The target is a putative nucleotidyltransferase from bacteria, possibly a single domain of it, with the sequence: MRQKGLEIKEQYLKVNKDTGLTDAEVNAINTVFKRHPKIGSAVLFGSRAKGNYKNGSDIDIALKGKGLLLMDILDISIDLEDLMFPYKFDIVAYDRIDEKDLIEHIDRVGIRFYKRTA

The starting design is a 94-residue minibinder with the sequence: SESALGRYLKRKYGSEGEQKKAVIRIIVEQLSELLEMSKESAEKLLSELIENEPGINLDTLVQAGDILLTSDNLRRKRAVYNHAQTMIKMARFQ

Backbone model:
């Protein structure tokens, strides 16, 4: 085996935990994020991050980045919906989350599966 | 940067509370027309958002209103409604 350890020059972090998403699905999602330069990283949370998802569970993603406006969140969501996955995407800007329990969940359980390389 | 809607609201209404009420009415009317839903359904959605996200700020509401009033992109306008549903879900996260 020879995986140089860095798939696609570290633009796409490999997900090794059971999230119910295939490598192809993760790669497609990360390709969308690459097109949106304000995204610095993306953290999967919710049932797929906890490992207790069910068939059809939402894909819950918290986006980290500078200057993410509502228009950016909407445009990212539209691009994700164009993937035509049988799952609903729930996209939130991490810096705009006020709910303490949600922040703690993301920080403790969240799985970063996208990071923009410098 | 401040949108034309934000400047209009500040000029017309004296308090942030009044500005919120005005922009909520704009959002209700625009969503009702866009989605062919009743004004009562649109008002229910926004009331649920406000009750579950009491800290939702005027800036976010103004951004939504501006998108609904000015964008040529119907998918972006419809995405405003979907995002409100996401925010309600997140406000109820356990």
């Amino acid at each position: 085996m020879r995986q140089k350890g860095l798939e696609i020059k570290e633009q796409y972090l490999k997900v090794n935990k059971d999230t119910g998403l295939t490598d192809a699905e993760v790669n497609a999602i990360n390709t969308v994020f690459k097109r949106h330069p304000k995204i610095g990283s993306a953290v999967l949370f919710g049932s797929r991050a906890k490992g207790n998802y069910k068939n059809g569970s939402d894909i819950d993603i918290a986006l980290k980045g500078k200057g993410l406006l509502l228009m950016d969140i909407l445009d990212i969501s539209i691009d994700l919906e164009d993937l035509m996955f049988p799952y609903k995407f729930d996209i939130v800007a991490y810096d705009r989350i006020d709910e303490k329990d949600l922040i703690e969940h993301i920080d403790r359980v969240g799985i970063r599966f996208y990071k923009r390389t410098a | 940067s401040e949108s034309a809607l934000g400047r209009y609201l500040k000029r017309k209404y004296g308090s942030e509370g009044e500005q919120k009420k005005a922009v909520i009415r704009i959002i209700v009317e625009q969503l009702s027309e866009l989605l062919e839903m009743s004004k009562e359904s649109a008002e229910k959605l926004l009331s649920e958002l406000i009750e579950n996200e009491p800290g939702i700020n005027l800036d976010t509401l103004v951004q939504a209103g501006d998108i609904l009033l000015t964008s040529d992109n119907l998918r972006r306008k419809r995405a405003v409604y979907n995002h409100a549903q996401t925010m309600i879900k997140m406000a109820r996260f356990q």

The site includes a helical face of the target, where Leu70, Met71, Leu74 and Ile78 lie among the acidic Asp75, Glu81 and Asp82. It extends over strand residues Asp60 and Asp90 to a loop bearing Arg96, Asp98 and Glu99, and on to Leu102 and His105. The binder meets it mainly with helices 4 and 5. All structures and effects on binding described here come from calculation, not experiment. Each variant is compared with the working design, the best obtained up to that point.

Thr60Ile, in binder helix 4, is predicted to strengthen binding greatly. Threonine hydrogen-bonds to target Arg96, whereas isoleucine rests against both Arg96 and Leu70, and binder Gln63 gains contact with target Leu69. Nonpolar packing appears to be worth more here than the hydrogen bond. This variant becomes the working design.

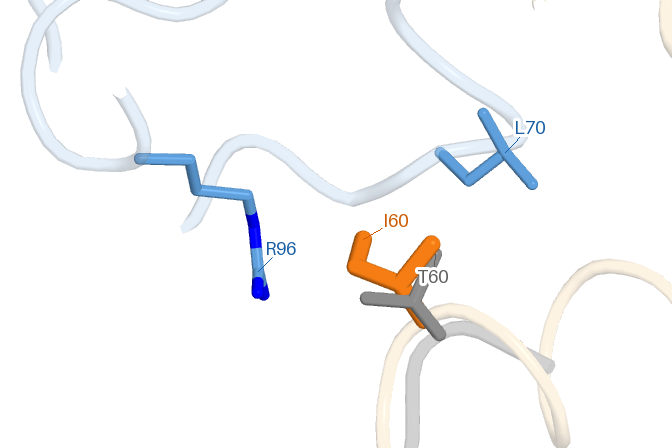
Thr60Ile beside target Leu70 and Arg96, with the old side chain in gray, the new in orange and target residues in blue. In every panel, a dashed line is a polar contact in that particular model; only those that persist from model to model count as bonds in the text.

Ala64Gly, also in helix 4, is strongly disfavored by the calculation. Either residue only grazes target Leu70, but neighboring contacts disappear: binder Asp59, Gln63 and Ile67 lose their links to target Arg96, Leu69 and Leu70, respectively. Flexible glycine may loosen the helix that positions them. Alanine stays.

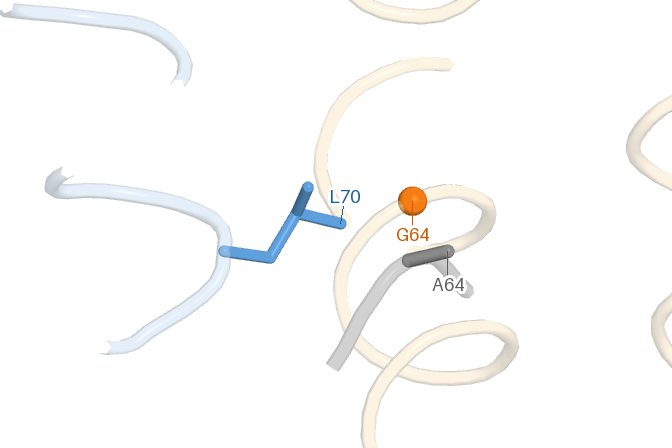
Ala64Gly beside target Leu70.

With Ile67Lys, the design is far less likely to bind, by the model. The helix 4 isoleucine lies against target Leu70 and Met71, while the lysine variant cannot be placed reliably on the target. A charge is probably costly to bury against these nonpolar side chains, and the mutation is dropped.

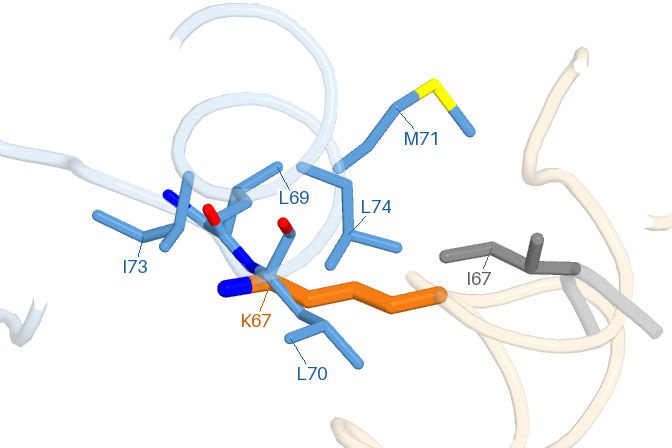
Ile67Lys, superimposed on the working design's pose, near target Leu70, Met71 and Leu74.

Glu53Leu, in a binder loop, improves predicted binding. The glutamate sits close to target Asp98 and Glu99, which share its negative charge. Leucine makes no lasting contact with the target, so the gain probably reflects relief of repulsion. Binder Asn57 and Asn82 also gain hydrogen bonds to target Asp98 and Glu81, respectively, while binder Arg75 loses a salt bridge to Glu81. The mutation joins Thr60Ile in the working design.

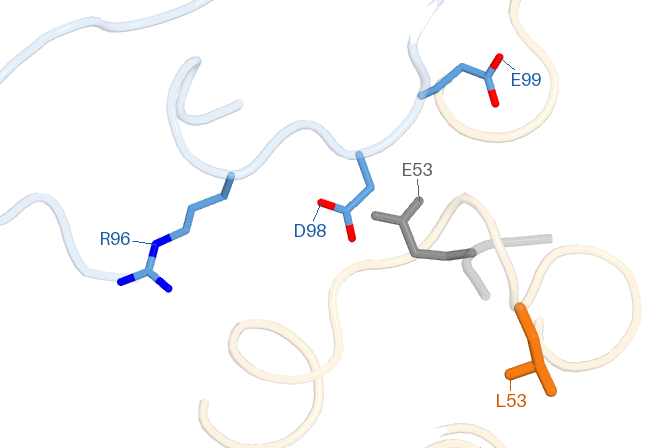
Glu53Leu near target Arg96, Asp98 and Glu99.

Arg76Lys, in helix 5, leaves predicted binding essentially unchanged. Like arginine, lysine lies along target Met71 and Leu74 and pairs with Asp75, as suits another long, positive side chain. The hydrogen bond from binder Asn82 to target Glu81 is lost without evident cost. Arginine is retained.

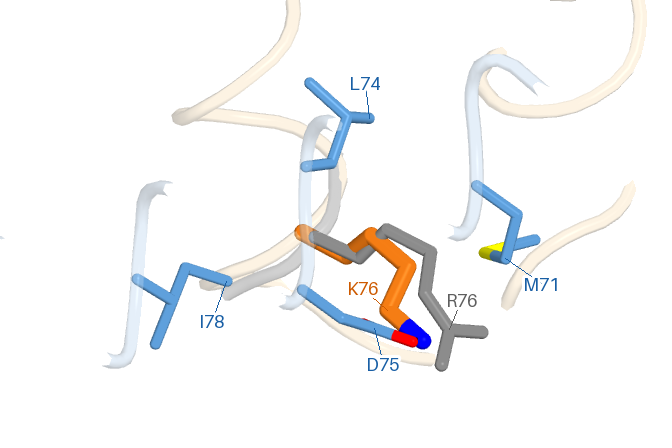
Arg76Lys with target Met71, Leu74, Asp75 and Ile78.

Arg76Ile is neither favored nor disfavored by the calculation. Isoleucine keeps the contacts with target Met71 and Leu74 and adds Ile78, but gives up the Asp75 salt bridge; binder Asn82 again loses its hydrogen bond. Either the added packing compensates or the bridge contributes little. The mutation is not adopted.

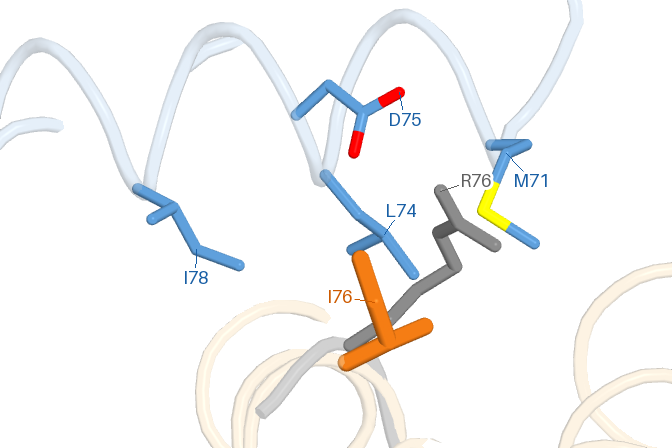
Arg76Ile with target Met71, Leu74, Asp75 and Ile78.

For Asp59Glu, in helix 4, predicted binding stays about the same. Both acids form a salt bridge with target Arg96, whose flexible side chain presumably accommodates the extra methylene group. The working design keeps aspartate.

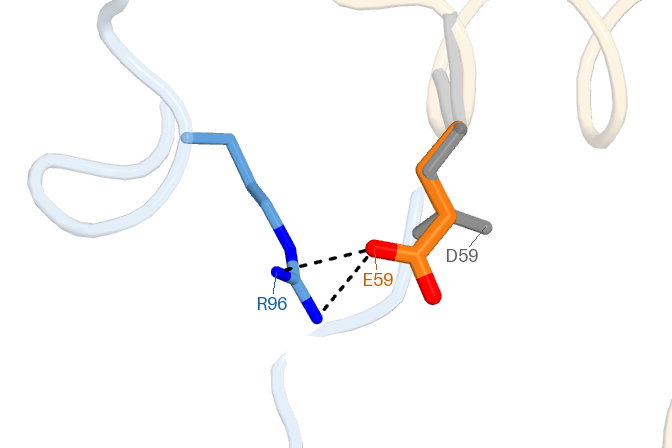
Asp59Glu beside target Arg96.

The Arg76Met variant is about as likely to bind as the working design, by the model. Methionine preserves the packing against target Met71 and Leu74 but cannot pair with Asp75. No new contact replaces the salt bridge, which suggests that it is dispensable. The variant is set aside.

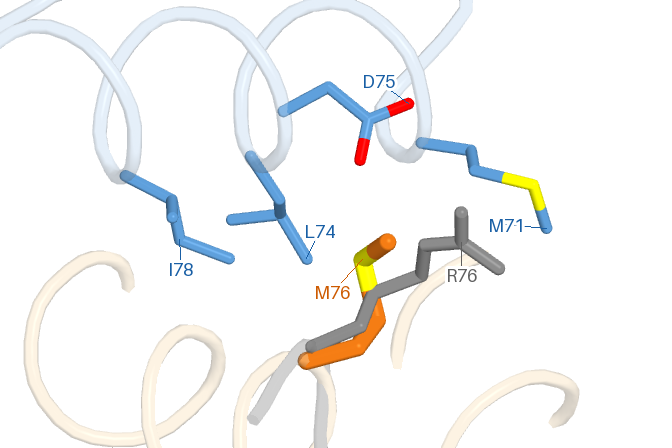
Arg76Met with target Met71, Leu74, Asp75 and Ile78.

Arg76Tyr is predicted neither to strengthen nor to weaken binding. The ring lies against target Met71, Asp75 and Ile78, contact with Leu74 is lost, and a hydrogen bond to Asp75 replaces the salt bridge. The position seems to have room for an aromatic group without profiting from it, and arginine stays.

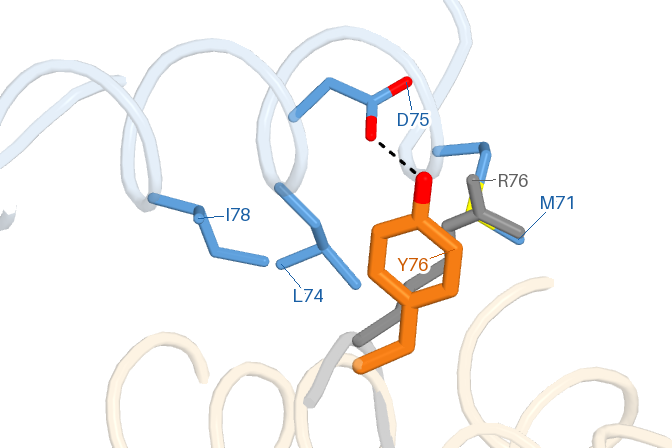
Arg76Tyr with target Met71, Leu74, Asp75 and Ile78.

Gln63Asp, in helix 4, makes no appreciable difference to predicted binding. Glutamine touches target Leu69 and Leu70 and hydrogen-bonds to the Leu70 backbone. The shorter aspartate keeps only the Leu70 packing and forms a salt bridge with target Arg96, while binder Asp59 loses its own bridge and Asn82 its hydrogen bond. Arg96 thus exchanges one partner for another, which may explain the lack of gain. Glutamine is retained.

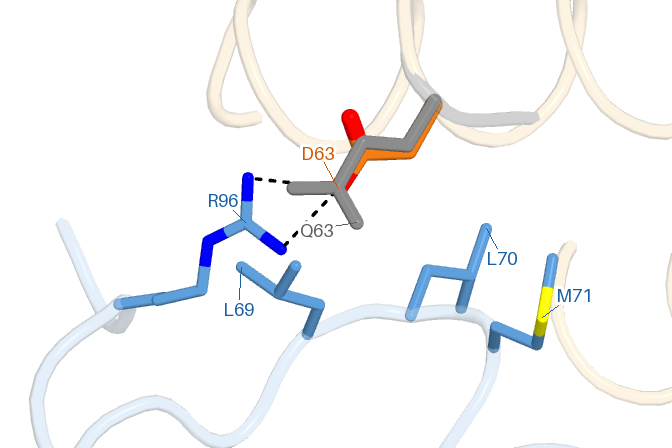
Gln63Asp with target Leu69, Leu70, Met71 and Arg96.

With Asp59Asn, predicted binding is much as before. The neutral amide loses the salt bridge and scarcely reaches target Arg96. This ion pair apparently adds little, perhaps because water competes for both charges. The mutation is not carried forward.

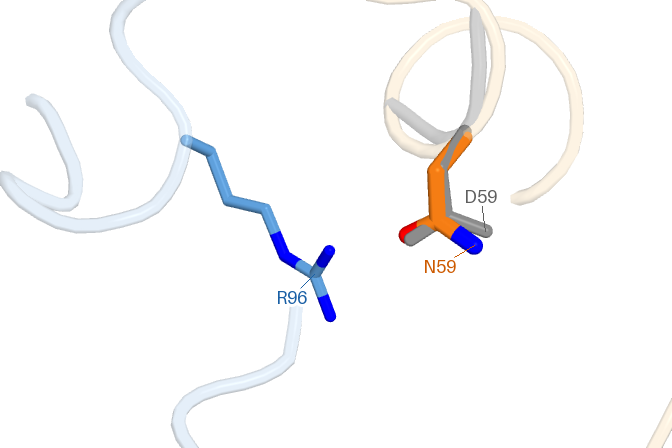
Asp59Asn beside target Arg96.

The calculation is largely indifferent to Arg76Ala. Alanine retains contact with target Met71 alone, giving up both Leu74 and the Asp75 salt bridge. Tolerance of so deep a truncation implies that most of the arginine side chain adds little net benefit. The working design stands.

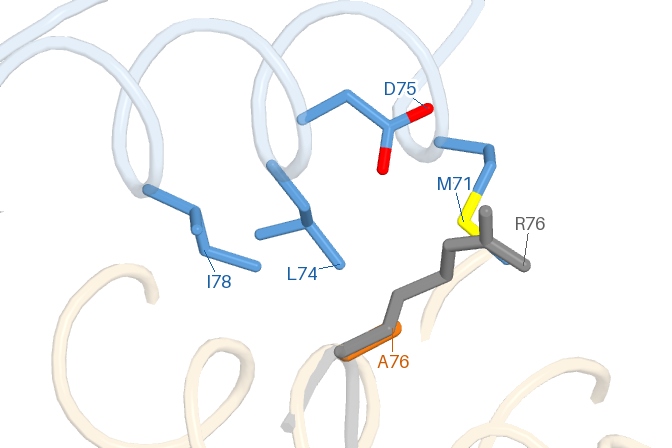
Arg76Ala with target Met71, Leu74, Asp75 and Ile78.

Arg76Val leaves predicted binding at about the same level. Of arginine's three target partners, valine, like alanine, keeps only Met71. Its branched side chain is generally less suited to a helix, yet no penalty is apparent here. It is not adopted.

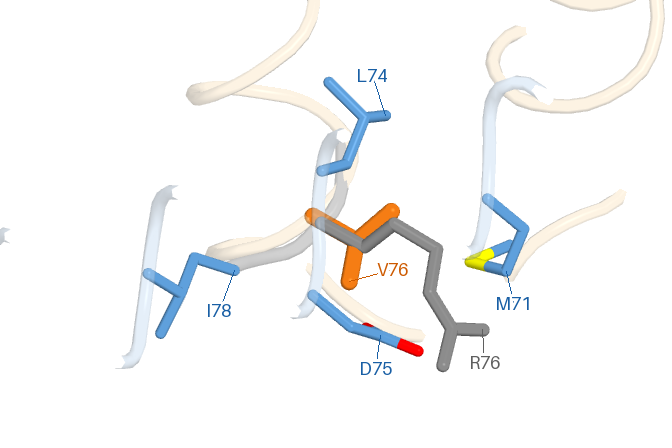
Arg76Val with target Met71, Leu74, Asp75 and Ile78.

Arg75Gln, in helix 5, makes the design no more or less likely to bind, by the model. Glutamine still leans on target Ile78, but the salt bridge to Asp82 is lost, as is the hydrogen bond of binder Asn82. This charge pair also appears dispensable. With nothing gained, arginine remains.

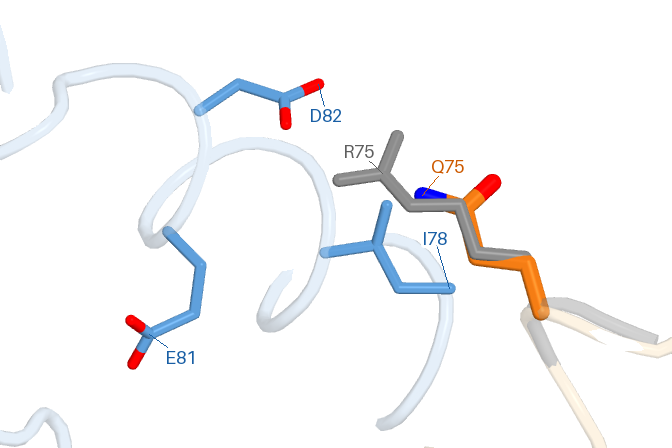
Arg75Gln with target Ile78, Glu81 and Asp82.

Thr86Lys, further along helix 5, is predicted to weaken binding sharply. Threonine sits against target Asp90 and hydrogen-bonds to both it and Lys88. Lysine still touches Asp90 but exchanges those bonds for one to the backbone of target Phe89, and binder Asn82 loses its bond to Glu81. That last loss is tolerated in other variants, so the likelier cause is local: a long, positive side chain replaces a compact hydroxyl near target Lys88, without forming a salt bridge to Asp90. Threonine is kept.

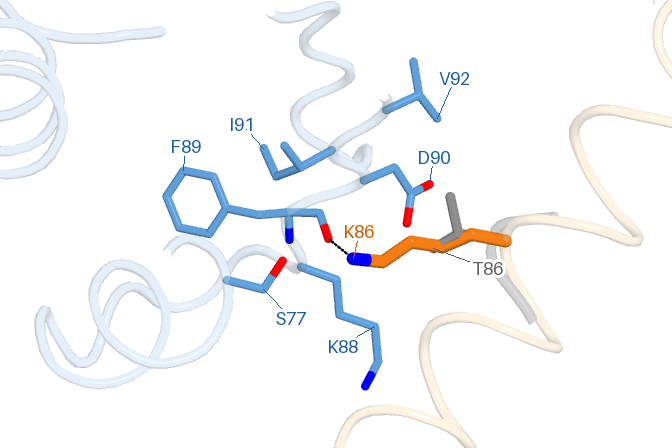
Thr86Lys among target residues including Lys88, Phe89 and Asp90.

Val80Gly, in the same helix, greatly reduces predicted binding. Valine makes only glancing contact with target Leu74, yet the glycine variant has no dependable bound arrangement. Interface contacts do not explain this; glycine may destabilize the helix or the binder's internal packing. The variant is discarded.

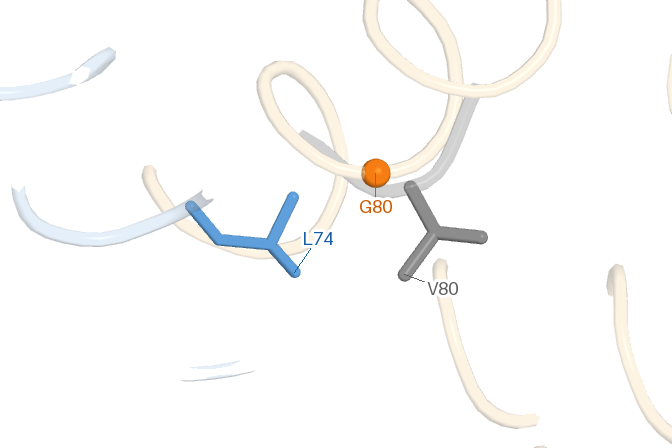
Val80Gly, superimposed on the working design's pose, near target Leu74.

Gln63Tyr is disfavored by the calculation. Tyrosine keeps contact with target Leu69 and Leu70 and adds Met71, but lacks the backbone hydrogen bond. Binder Asp59, Ile60 and Ile67 meanwhile lose their links to target Arg96, Leu70 and Met71, respectively. Because Gln63Asp gives up the same hydrogen bond and the Asp59 bridge without penalty, the more plausible cause is that the bulky ring displaces the two isoleucines. Glutamine stays.

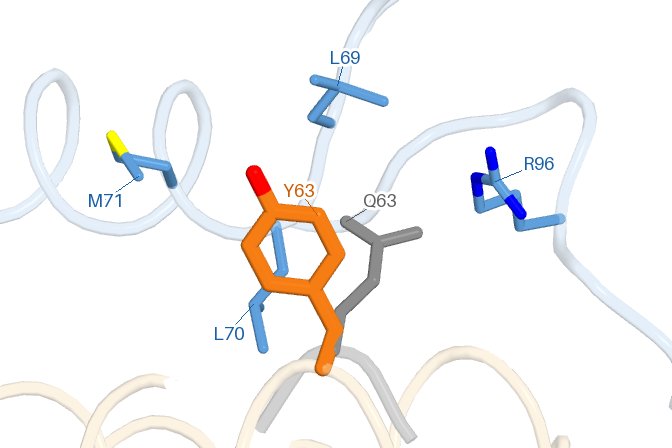
Gln63Tyr with target Leu69, Leu70, Met71 and Arg96.

The best design overall carries Thr60Ile and Glu53Leu. Its interface is modelled with confidence, and its predicted binding is greatly improved over the start. Its sequence is: SESALGRYLKRKYGSEGEQKKAVIRIIVEQLSELLEMSKESAEKLLSELIENLPGINLDILVQAGDILLTSDNLRRKRAVYNHAQTMIKMARFQ

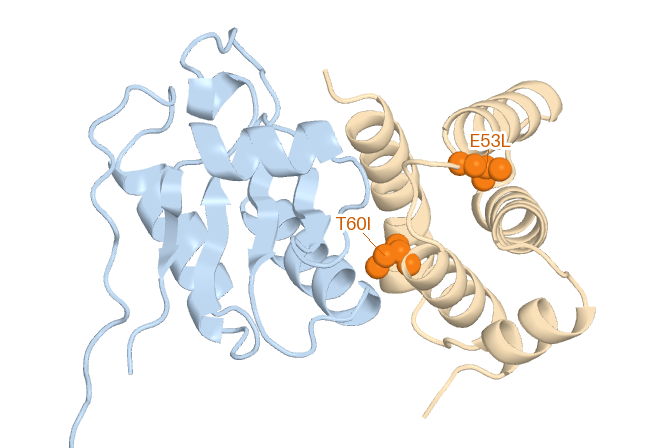
The final complex, with the target in pale blue, the binder in pale orange and the side chains changed by Thr60Ile and Glu53Leu as orange spheres.

Against this target, the predictions favor nonpolar side chains at binder positions 60 and 67, covering target Leu70 and Met71, and a compact hydrogen-bonding residue such as threonine at position 86, facing target Lys88 and Asp90. They also favor an uncharged residue over glutamate at position 53, near target Asp98 and Glu99. Other parts of the modelled interface remain untested by mutation: binder Ala79 and His83 against target Leu74, Lys89 paired with target Asp58, Asp60 and Asp90, and Met90 and Phe93 against target Leu102. The salt bridges from binder positions 59, 75 and 76 appear individually optional, and position 76 accepts side chains from alanine to tyrosine. The changes to avoid in the binder, by these predictions, are lysine at 67 or 86, a bulky ring at 63, and glycine at the helical positions 64 and 80, even though those two hardly meet the target.